The starting design is an antibody Fv that sits with both VH and VL against its target, a DUF4333 domain-containing protein from Acaryochloris marina. All structures and binding effects described here are predicted by a model, and none is an experimental finding.

Target sequence: MEADIASYFLADTGIEVKFVACPEDVEYKDDNGFSCDLETVDGKKIKISAVVDADADQVSWEVKTGLLSSIKLEQIIKEEFNSSESISVKPDCGSTDIIAYQGDLIKCTVLNSENQKGIVQLVVTDNHGGVRLQDLSSVKWQT

Starting design: VH: EVQLLESGGGLVQPGGSLRLSCAASGFNLRYYGMAWVRQAPGKGLEWVSLLRANRREKYYADSVKGRFTISRDNSKNTLFLQMNRLRVEDTAVYFCVRVKDLLLHYMDLWGRGTLVTVSS VL: DIQMTQSPSTLSASVGDRVTMTCRASQTLYGDLAWYQQKPGKAPKLLIYQADVLQSGIPSRFSGSGSGTEFTLTISSLQPDDVATYYCQQYKELYTFGLGTKVEIK

The two are predicted to dock like this:
Amino acid sequence: MEADIASYFLADTGIEVKFVACPEDVEYKDDNGFSCDLETVDGKKIKISAVVDADADQVSWEVKTGLLSSIKLEQIIKEEFNSSESISVKPDCGSTDIIAYQGDLIKCTVLNSENQKGIVQLVVTDNHGGVRLQDLSSVKWQT
Amino acid sequence: EVQLLESGGGLVQPGGSLRLSCAASGFNLRYYGMAWVRQAPGKGLEWVSLLRANRREKYYADSVKGRFTISRDNSKNTLFLQMNRLRVEDTAVYFCVRVKDLLLHYMDLWGRGTLVTVSS
Amino acid sequence: DIQMTQSPSTLSASVGDRVTMTCRASQTLYGDLAWYQQKPGKAPKLLIYQADVLQSGIPSRFSGSGSGTEFTLTISSLQPDDVATYYCQQYKELYTFGLGTKVEIK
């Protein structure tokens, strides 16, 4: 169970897993819900919500909160620059998905059409992947 | 090699039933969402059903709700579509599809399809 | 439901031409848009996901662009092997496909 969760999480998110710890005394009956703790190699933590499927002798699980797509964040930044600043940018939020919670700051780099680099900050606004961007007019472009 | 192979298509009369199978090889079915997509002869693609990997949630297009059931047997690495009360409008090639499931839900691997024909 | 409109329905071009086809969604997708290629008698194949990310193993002559509700698939230099029907697909709320753009060689 723990090893399966770790393998799938890495394959889907690109994030290296240090361990997954699930409750020891999980009763295998239908709809028994429980929570596992996943810790990444860089010390980030995330909850895994799991439910027993007694018919398949397996556990179904998901991540409800704390996981954001780096590619989707990049698309949000791109759209916001285009709509609010009339600027085309190439954002880069990293090569893996991101573990972050409400109130956390995320920094991504952006390149404008002149290949000047800027940094955009995002604040996580809810536990379902909502973000708020900084005032994009205040982004400083480096040469 | 990573593959999906559908089977179980054929000729059936209206009101009949048919069960499609999709054997996965080269990857473990349990780690992915899985879907069925159909294509009527000479027509475009239509999503039919989704089975999510880790929540066991099942979703159906309105046109098949209550008649079709998606399921899987992880020990056989096989996805199923049970089709009941079939109609002529269900005539199509049915594709088994692998779906990314946690964050982005695009369809990254398609089977070759199996033809279902519903006619008198 | 999110509706997907593709245009043109059919596109004829010569080998080596740059071809462009479009996809419009009835609401903002936030990049949850994929493009598929289907050759006659074959299964569809993923080309592009998240509007502009090229799938592994797909030739670099294919590219995606767009945001919001307007998306474009471009083939920079049309090859005979690219004769196919191309479908866009939203995956923001379950799935909806466009009706397809059939690409032919003149």

Residues are numbered sequentially along each chain, not by an antibody scheme. In CDR-H3, VH Lys100 forms a salt bridge with target Asp12, VH Leu102 rests on target Tyr8 and Asp12, and VH Leu103 lies against target Leu67, Ser69 and Asp97. CDR-H1 meets target Asp4 and Tyr8, and CDR-H2 meets target Trp61 and Glu62. VL Asp32 and Asp52 pair with Lys72 and Lys78, respectively, on a target helix.

The first design changes VL tyrosine 49 to isoleucine, and predicted affinity increases. Either side chain at this framework position only grazes target Ile71, so the local contact does not explain the gain. Adjustments elsewhere may, including new packing of VH Leu104 against that same isoleucine. The substitution is carried forward.

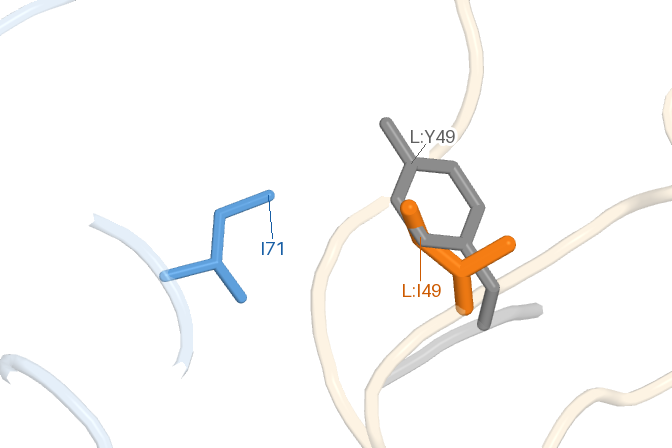
VL tyrosine 49 to isoleucine beside target Ile71, with the old side chain gray, the new one orange and the target residue blue. The close-ups each come from a single predicted structure, whose polar contacts are dashed; a bond that most other predictions lack is treated as absent in the text.

Changing VL aspartate 32 to glutamine, in CDR-L1, decreases predicted affinity. The aspartate forms a salt bridge with target Lys72, whereas the glutamine design cannot be placed reliably on the target. Glutamine is longer and neutral, which suggests that a negative charge beside this lysine matters. The aspartate stays.

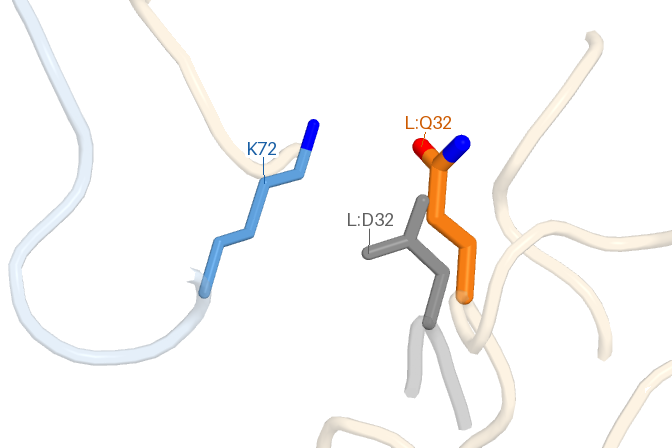
VL aspartate 32 to glutamine, with target Lys72.

With VH leucine 103 changed to asparagine, predicted affinity decreases sharply. The leucine lies against target Leu67, Ser69 and Asp97, and no dependable pose emerges with its replacement. Asparagine is similar in shape but polar, so the likely cost is the loss of hydrophobic packing against target Leu67. The leucine is kept.

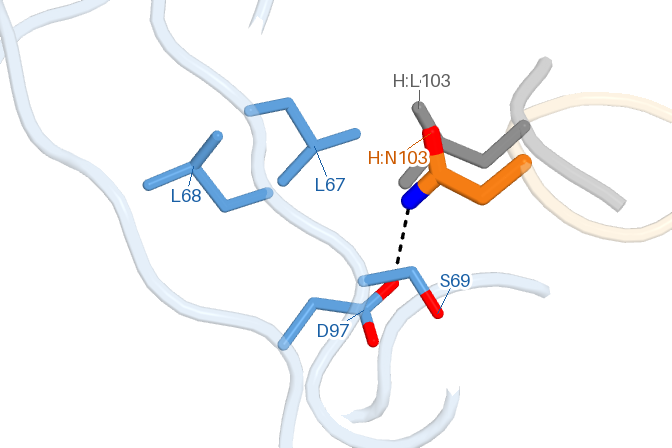
VH leucine 103 to asparagine, with target Leu67, Leu68, Ser69 and Asp97.

The next design changes VH leucine 102 to proline and VH leucine 104 to tyrosine, and predicted affinity decreases greatly. VH Leu102 normally covers target Tyr8 and Asp12, and VH Leu104 meets target Ile71 and Lys72; the new contacts are uncertain. Proline may distort CDR-H3 and tyrosine may crowd the helix, but their effects cannot be separated. Neither is retained.

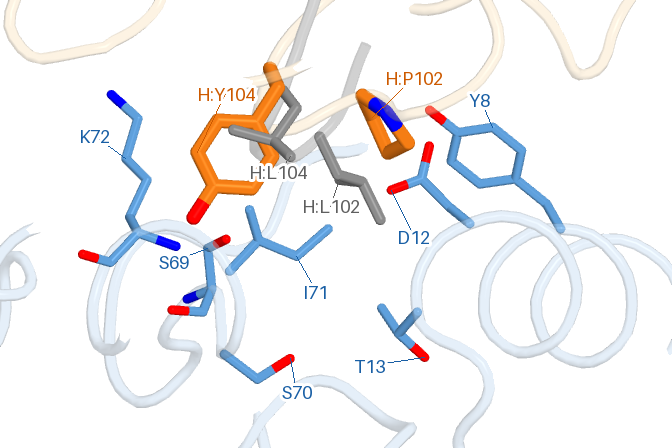
VH leucine 102 to proline and leucine 104 to tyrosine, laid onto the earlier design's pose near target Tyr8, Asp12, Ile71 and Lys72.

Pairing VH asparagine 54 to glycine with VL aspartate 52 to glutamate increases predicted affinity. In CDR-H2, glycine gives up packing against target Trp61 and Glu62 and only brushes target Ser60. In CDR-L2, glutamate keeps the salt bridge to target Lys78 but loses a hydrogen bond to target Gln75. The benefit may therefore arise elsewhere, as VH Arg30 gains a salt bridge to target Asp4 and the VH Asp101 backbone bonds to target Asp12. Both substitutions enter the best design so far.

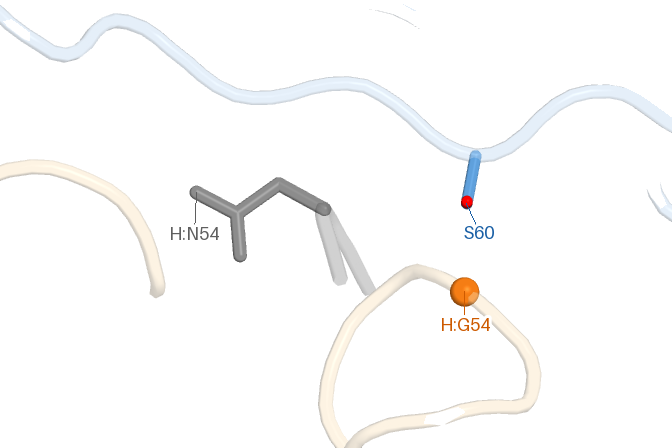
VH asparagine 54 to glycine near target Ser60, with the old binder laid onto the new pose.

Another design combines VH aspartate 101 to arginine, leucine 102 to glycine and leucine 103 to tyrosine with VL glutamate 52 to serine. Predicted affinity decreases steeply, and the pose is unresolved. The two leucines had spanned the target surface from Tyr8 and Asp12 to Leu67 and Asp97. Glycine has no side chain to pack, tyrosine needs more room, arginine reverses a charge, and serine cannot form the salt bridge to target Lys78. Any of these could contribute, and all are dropped.

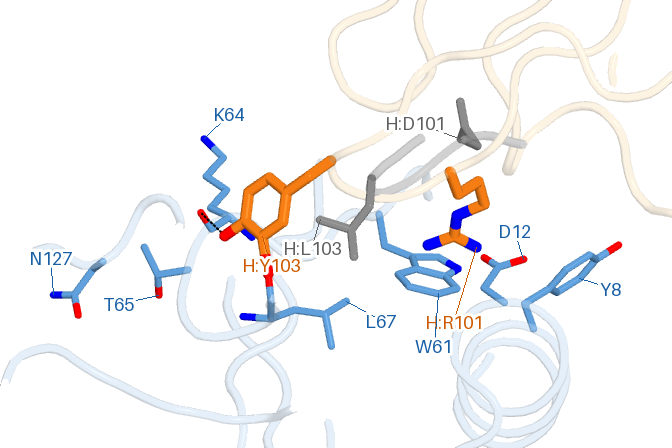
VH leucine 103 to tyrosine and aspartate 101 to arginine, with target residues including Tyr8, Asp12, Trp61 and Leu67.

When VH tyrosine 31 to asparagine and leucine 102 to valine accompany VL tyrosine 30 to threonine and aspartate 32 to glutamine, there is a large decrease in predicted affinity. The old VH residues pack around target Asp4, Tyr8 and Asp12, while VL Tyr30 only skims target Lys72. No trustworthy pose shows what the replacements do. The glutamine is already unfavorable alone, and the smaller VH side chains may sacrifice packing as well. The best design so far is unchanged.

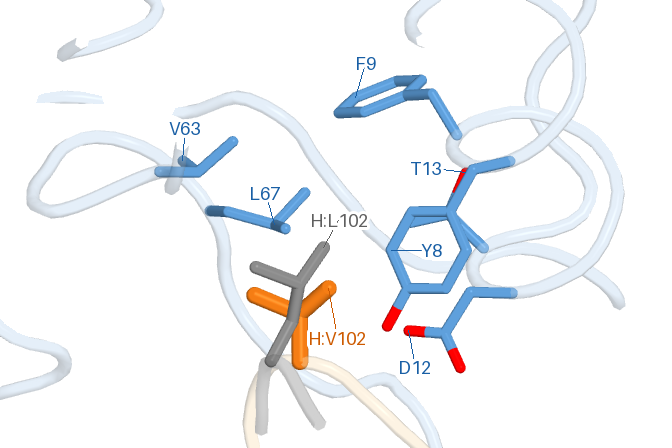
VH leucine 102 to valine, with target Tyr8, Phe9, Asp12, Thr13, Val63 and Leu67.

VH alanine 53 to valine comes next, together with VL isoleucine 49 back to tyrosine, and predicted affinity decreases. In CDR-H2, alanine's packing against target Tyr8 gives way to a faint contact with target Trp61. The tyrosine does settle against target Ile71, but the VH Leu102 backbone loses its hydrogen bond to target Asp12. Because this design also undoes an earlier gain, the valine cannot be singled out. The pair is not kept.

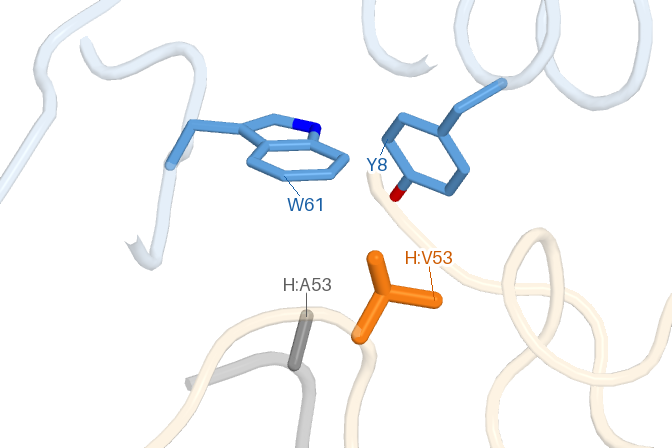
VH alanine 53 to valine, with target Tyr8 and Trp61.

A design carrying VH alanine 53 to serine and leucine 102 to histidine, plus VL aspartate 32 to leucine and valine 53 to alanine, shows decreased predicted affinity. The binder shifts, with VH His102 leaving the leucine's patch around target Tyr8, Val63 and Leu67 for target Ala11, Gly14 and Ser95. VH Ser53 meets target Tyr8 only lightly, VL Leu32 cannot pair with target Lys72, and VL Ala53 loses a slight contact with target Ile71. New salt bridges from VH Arg30 and Arg55 apparently do not compensate, and the design is set aside.

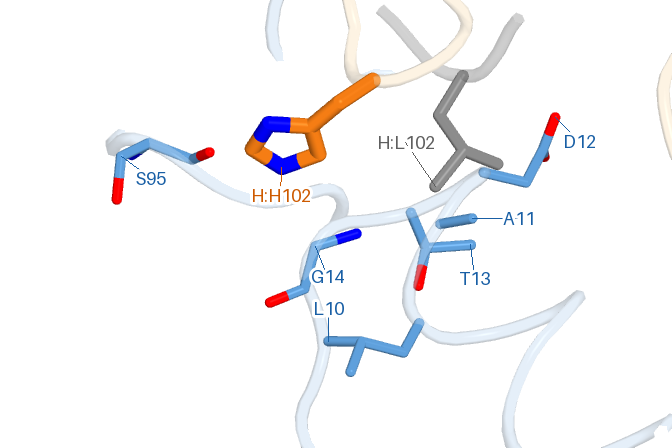
VH leucine 102 to histidine near target Ala11, Asp12, Gly14 and Ser95, with the old binder laid onto the new pose.

Changing VH aspartate 101 to serine, VL threonine 28 to isoleucine and VL tyrosine 30 to histidine increases predicted affinity. Where the tyrosine only skimmed target Lys72, VL His30 makes side-chain and backbone hydrogen bonds with target Glu79. VL Ile28 just reaches that glutamate, whereas threonine had no stable contact. VH Ser101 loses a backbone hydrogen bond to target Asp12 but also removes a negative charge near it. Both the new bonding and reduced repulsion are plausible contributors, and all three substitutions go forward.

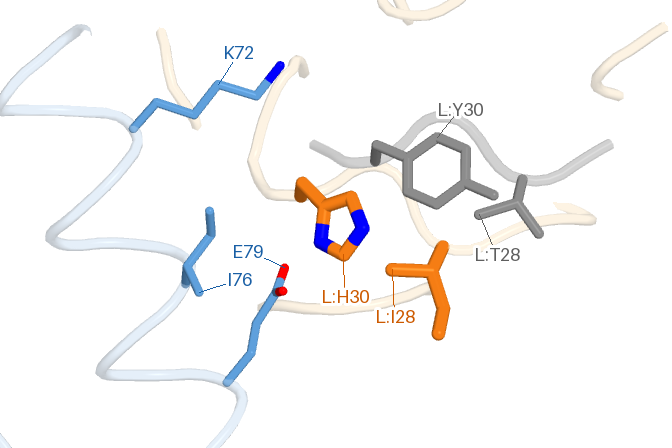
VL tyrosine 30 to histidine and threonine 28 to isoleucine, with target Lys72, Ile76 and Glu79.

Within CDR-H3, the following design changes VH lysine 100 to arginine, leucine 102 to isoleucine, leucine 103 to glycine and leucine 104 to phenylalanine. Predicted affinity decreases markedly. The lysine was only just in contact with target Asp12, but the leucines covered a surface including target Trp61, Leu67, Ser69 and Lys72. With no reliable new pose, lost packing at VH position 103 is one reasonable suspect among several. None of these substitutions is kept.

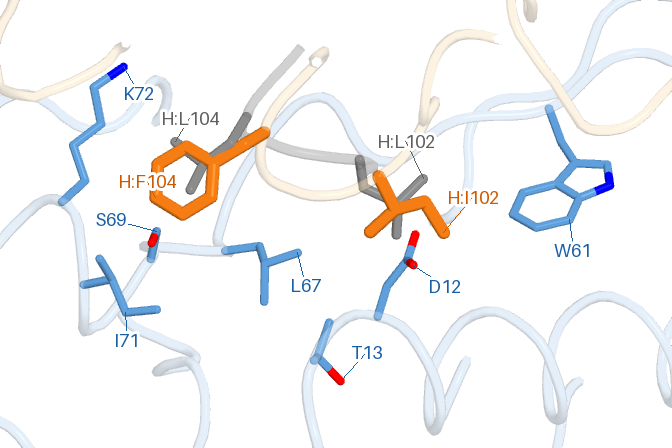
VH leucine 102 to isoleucine and leucine 104 to phenylalanine, with target residues including Asp12, Trp61, Ser69 and Lys72.

VH alanine 53 to valine now appears alone, and predicted affinity increases. In this background the alanine has no lasting contact, while the larger valine reaches lightly to target Ser60, Trp61 and Glu62. VH Ser101 also gains a hydrogen bond to target Tyr8. The valine is retained, showing that a substitution from an unfavorable combination can help in another setting.

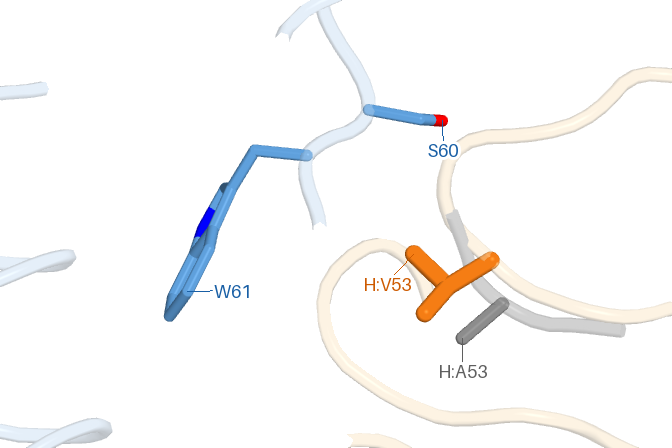
VH alanine 53 to valine, with target Ser60 and Trp61.

Returning VH glycine 54 to asparagine while changing VH leucine 103 to valine increases predicted affinity. Valine stays against target Leu67, Leu68 and Ser69 but no longer reaches target Asp97, so a shorter hydrophobic side chain seems sufficient. The asparagine grazes target Glu62, much as glycine grazed that strand, and VH Asn74 gains a hydrogen bond to target Asp53. Neither substitution can take sole credit, and both join the best design so far.

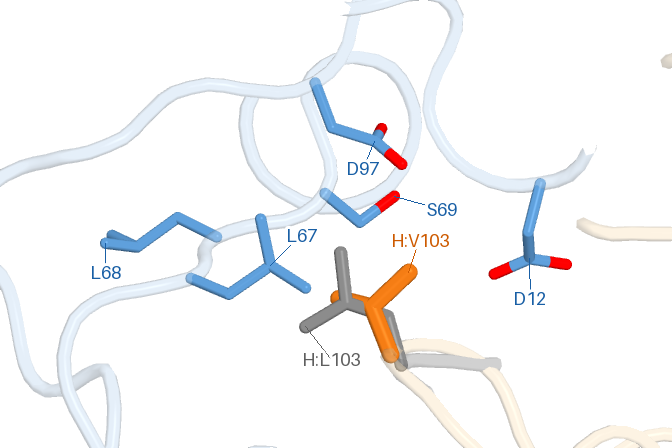
VH leucine 103 to valine, with target Asp12, Leu67, Leu68, Ser69 and Asp97.

With VH valine 103 to glutamine and VL histidine 30 to phenylalanine, predicted affinity decreases sharply. The binder has no well-defined placement. Glutamine puts a polar amide where valine met target Leu67 and Leu68, recalling the earlier asparagine, and phenylalanine cannot reproduce histidine's side-chain hydrogen bond to target Glu79. Either could be costly, and both are discarded.

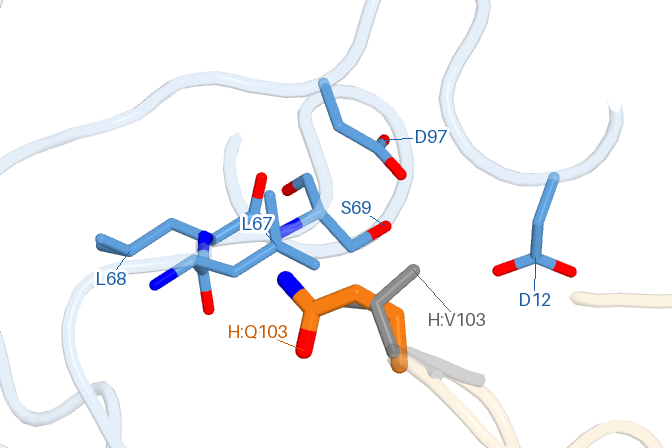
VH valine 103 to glutamine, with target Asp12, Leu67, Leu68, Ser69 and Asp97.

Combining VH arginine 30 to glutamine with VH leucine 104 to phenylalanine brings a large decrease in predicted affinity. Glutamine still rests against target Gln58 but lacks arginine's hydrogen bond. Phenylalanine keeps contact with target Ser69 and Ile71 but loses target Lys72, and VL Asp32 also stops packing against that lysine. The ring may fit poorly where the two chains meet the helix, although its effect is not isolated. The best design so far stands.

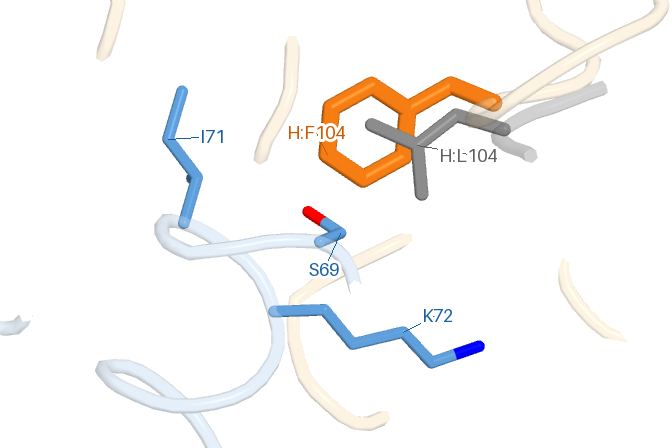
VH leucine 104 to phenylalanine, with target Ser69, Ile71 and Lys72.

Changing VH arginine 30 to glycine and tyrosine 31 to serine, along with VL leucine 29 to methionine and isoleucine 49 to tyrosine, increases predicted affinity. VH Gly30 trades arginine's contacts with target Gln58 for a backbone hydrogen bond to target Ser60. VH Ser31 gives up target Asp4 and Trp61 and only brushes target Tyr8. VL positions 29 and 49 keep their faint contacts with target Glu79 and Ile71, respectively. Smaller CDR-H1 side chains may let the backbone approach the target strand, but the contacts do not establish the cause. All four substitutions are kept.

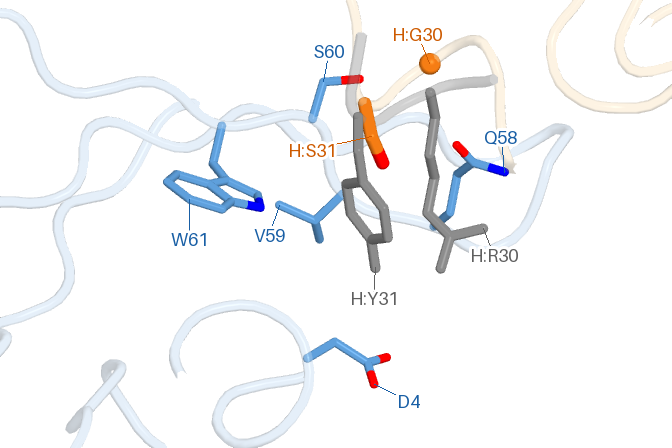
VH arginine 30 to glycine and tyrosine 31 to serine, with target Asp4, Gln58, Val59, Ser60 and Trp61.

This design is the best overall, with a confidently modelled interface and a large increase in predicted affinity over the start.

Final design: VH: EVQLLESGGGLVQPGGSLRLSCAASGFNLGSYGMAWVRQAPGKGLEWVSLLRVNRREKYYADSVKGRFTISRDNSKNTLFLQMNRLRVEDTAVYFCVRVKSLVLHYMDLWGRGTLVTVSS VL: DIQMTQSPSTLSASVGDRVTMTCRASQIMHGDLAWYQQKPGKAPKLLIYQAEVLQSGIPSRFSGSGSGTEFTLTISSLQPDDVATYYCQQYKELYTFGLGTKVEIK

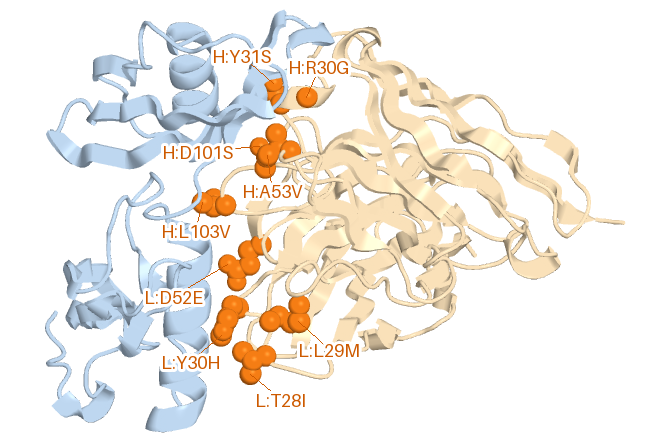
The whole final complex, with the target pale blue, the binder pale orange and side chains that differ from the start shown as orange spheres.

Against this target, the predictions favor an aliphatic CDR-H3 at the center of the interface. VH Leu102 covers target Tyr8, Phe9, Asp12 and Trp61, valine or leucine at VH 103 meets target Leu67 and Ser69, and VH Leu104 lies against target Ser69, Ile71 and Lys72. Along the adjoining helix, they favor acidic residues at VL 32 and 52 for target Lys72 and Lys78, and a hydrogen-bonding histidine at VL 30 for target Glu79. On the strand side, the favored design has small residues at VH 30 and 31, valine at VH 53, and VH Arg55 and Arg56 facing target aspartates, though those arginines are never varied.

The clearest things to avoid are a polar amide at VH 103 and loss of the aspartate at VL 32, each supported by a single substitution. Replacing VH Leu102, or putting an aromatic ring at VH 104, also accompanies decreased predicted affinity every time, though that evidence comes only from combined substitutions.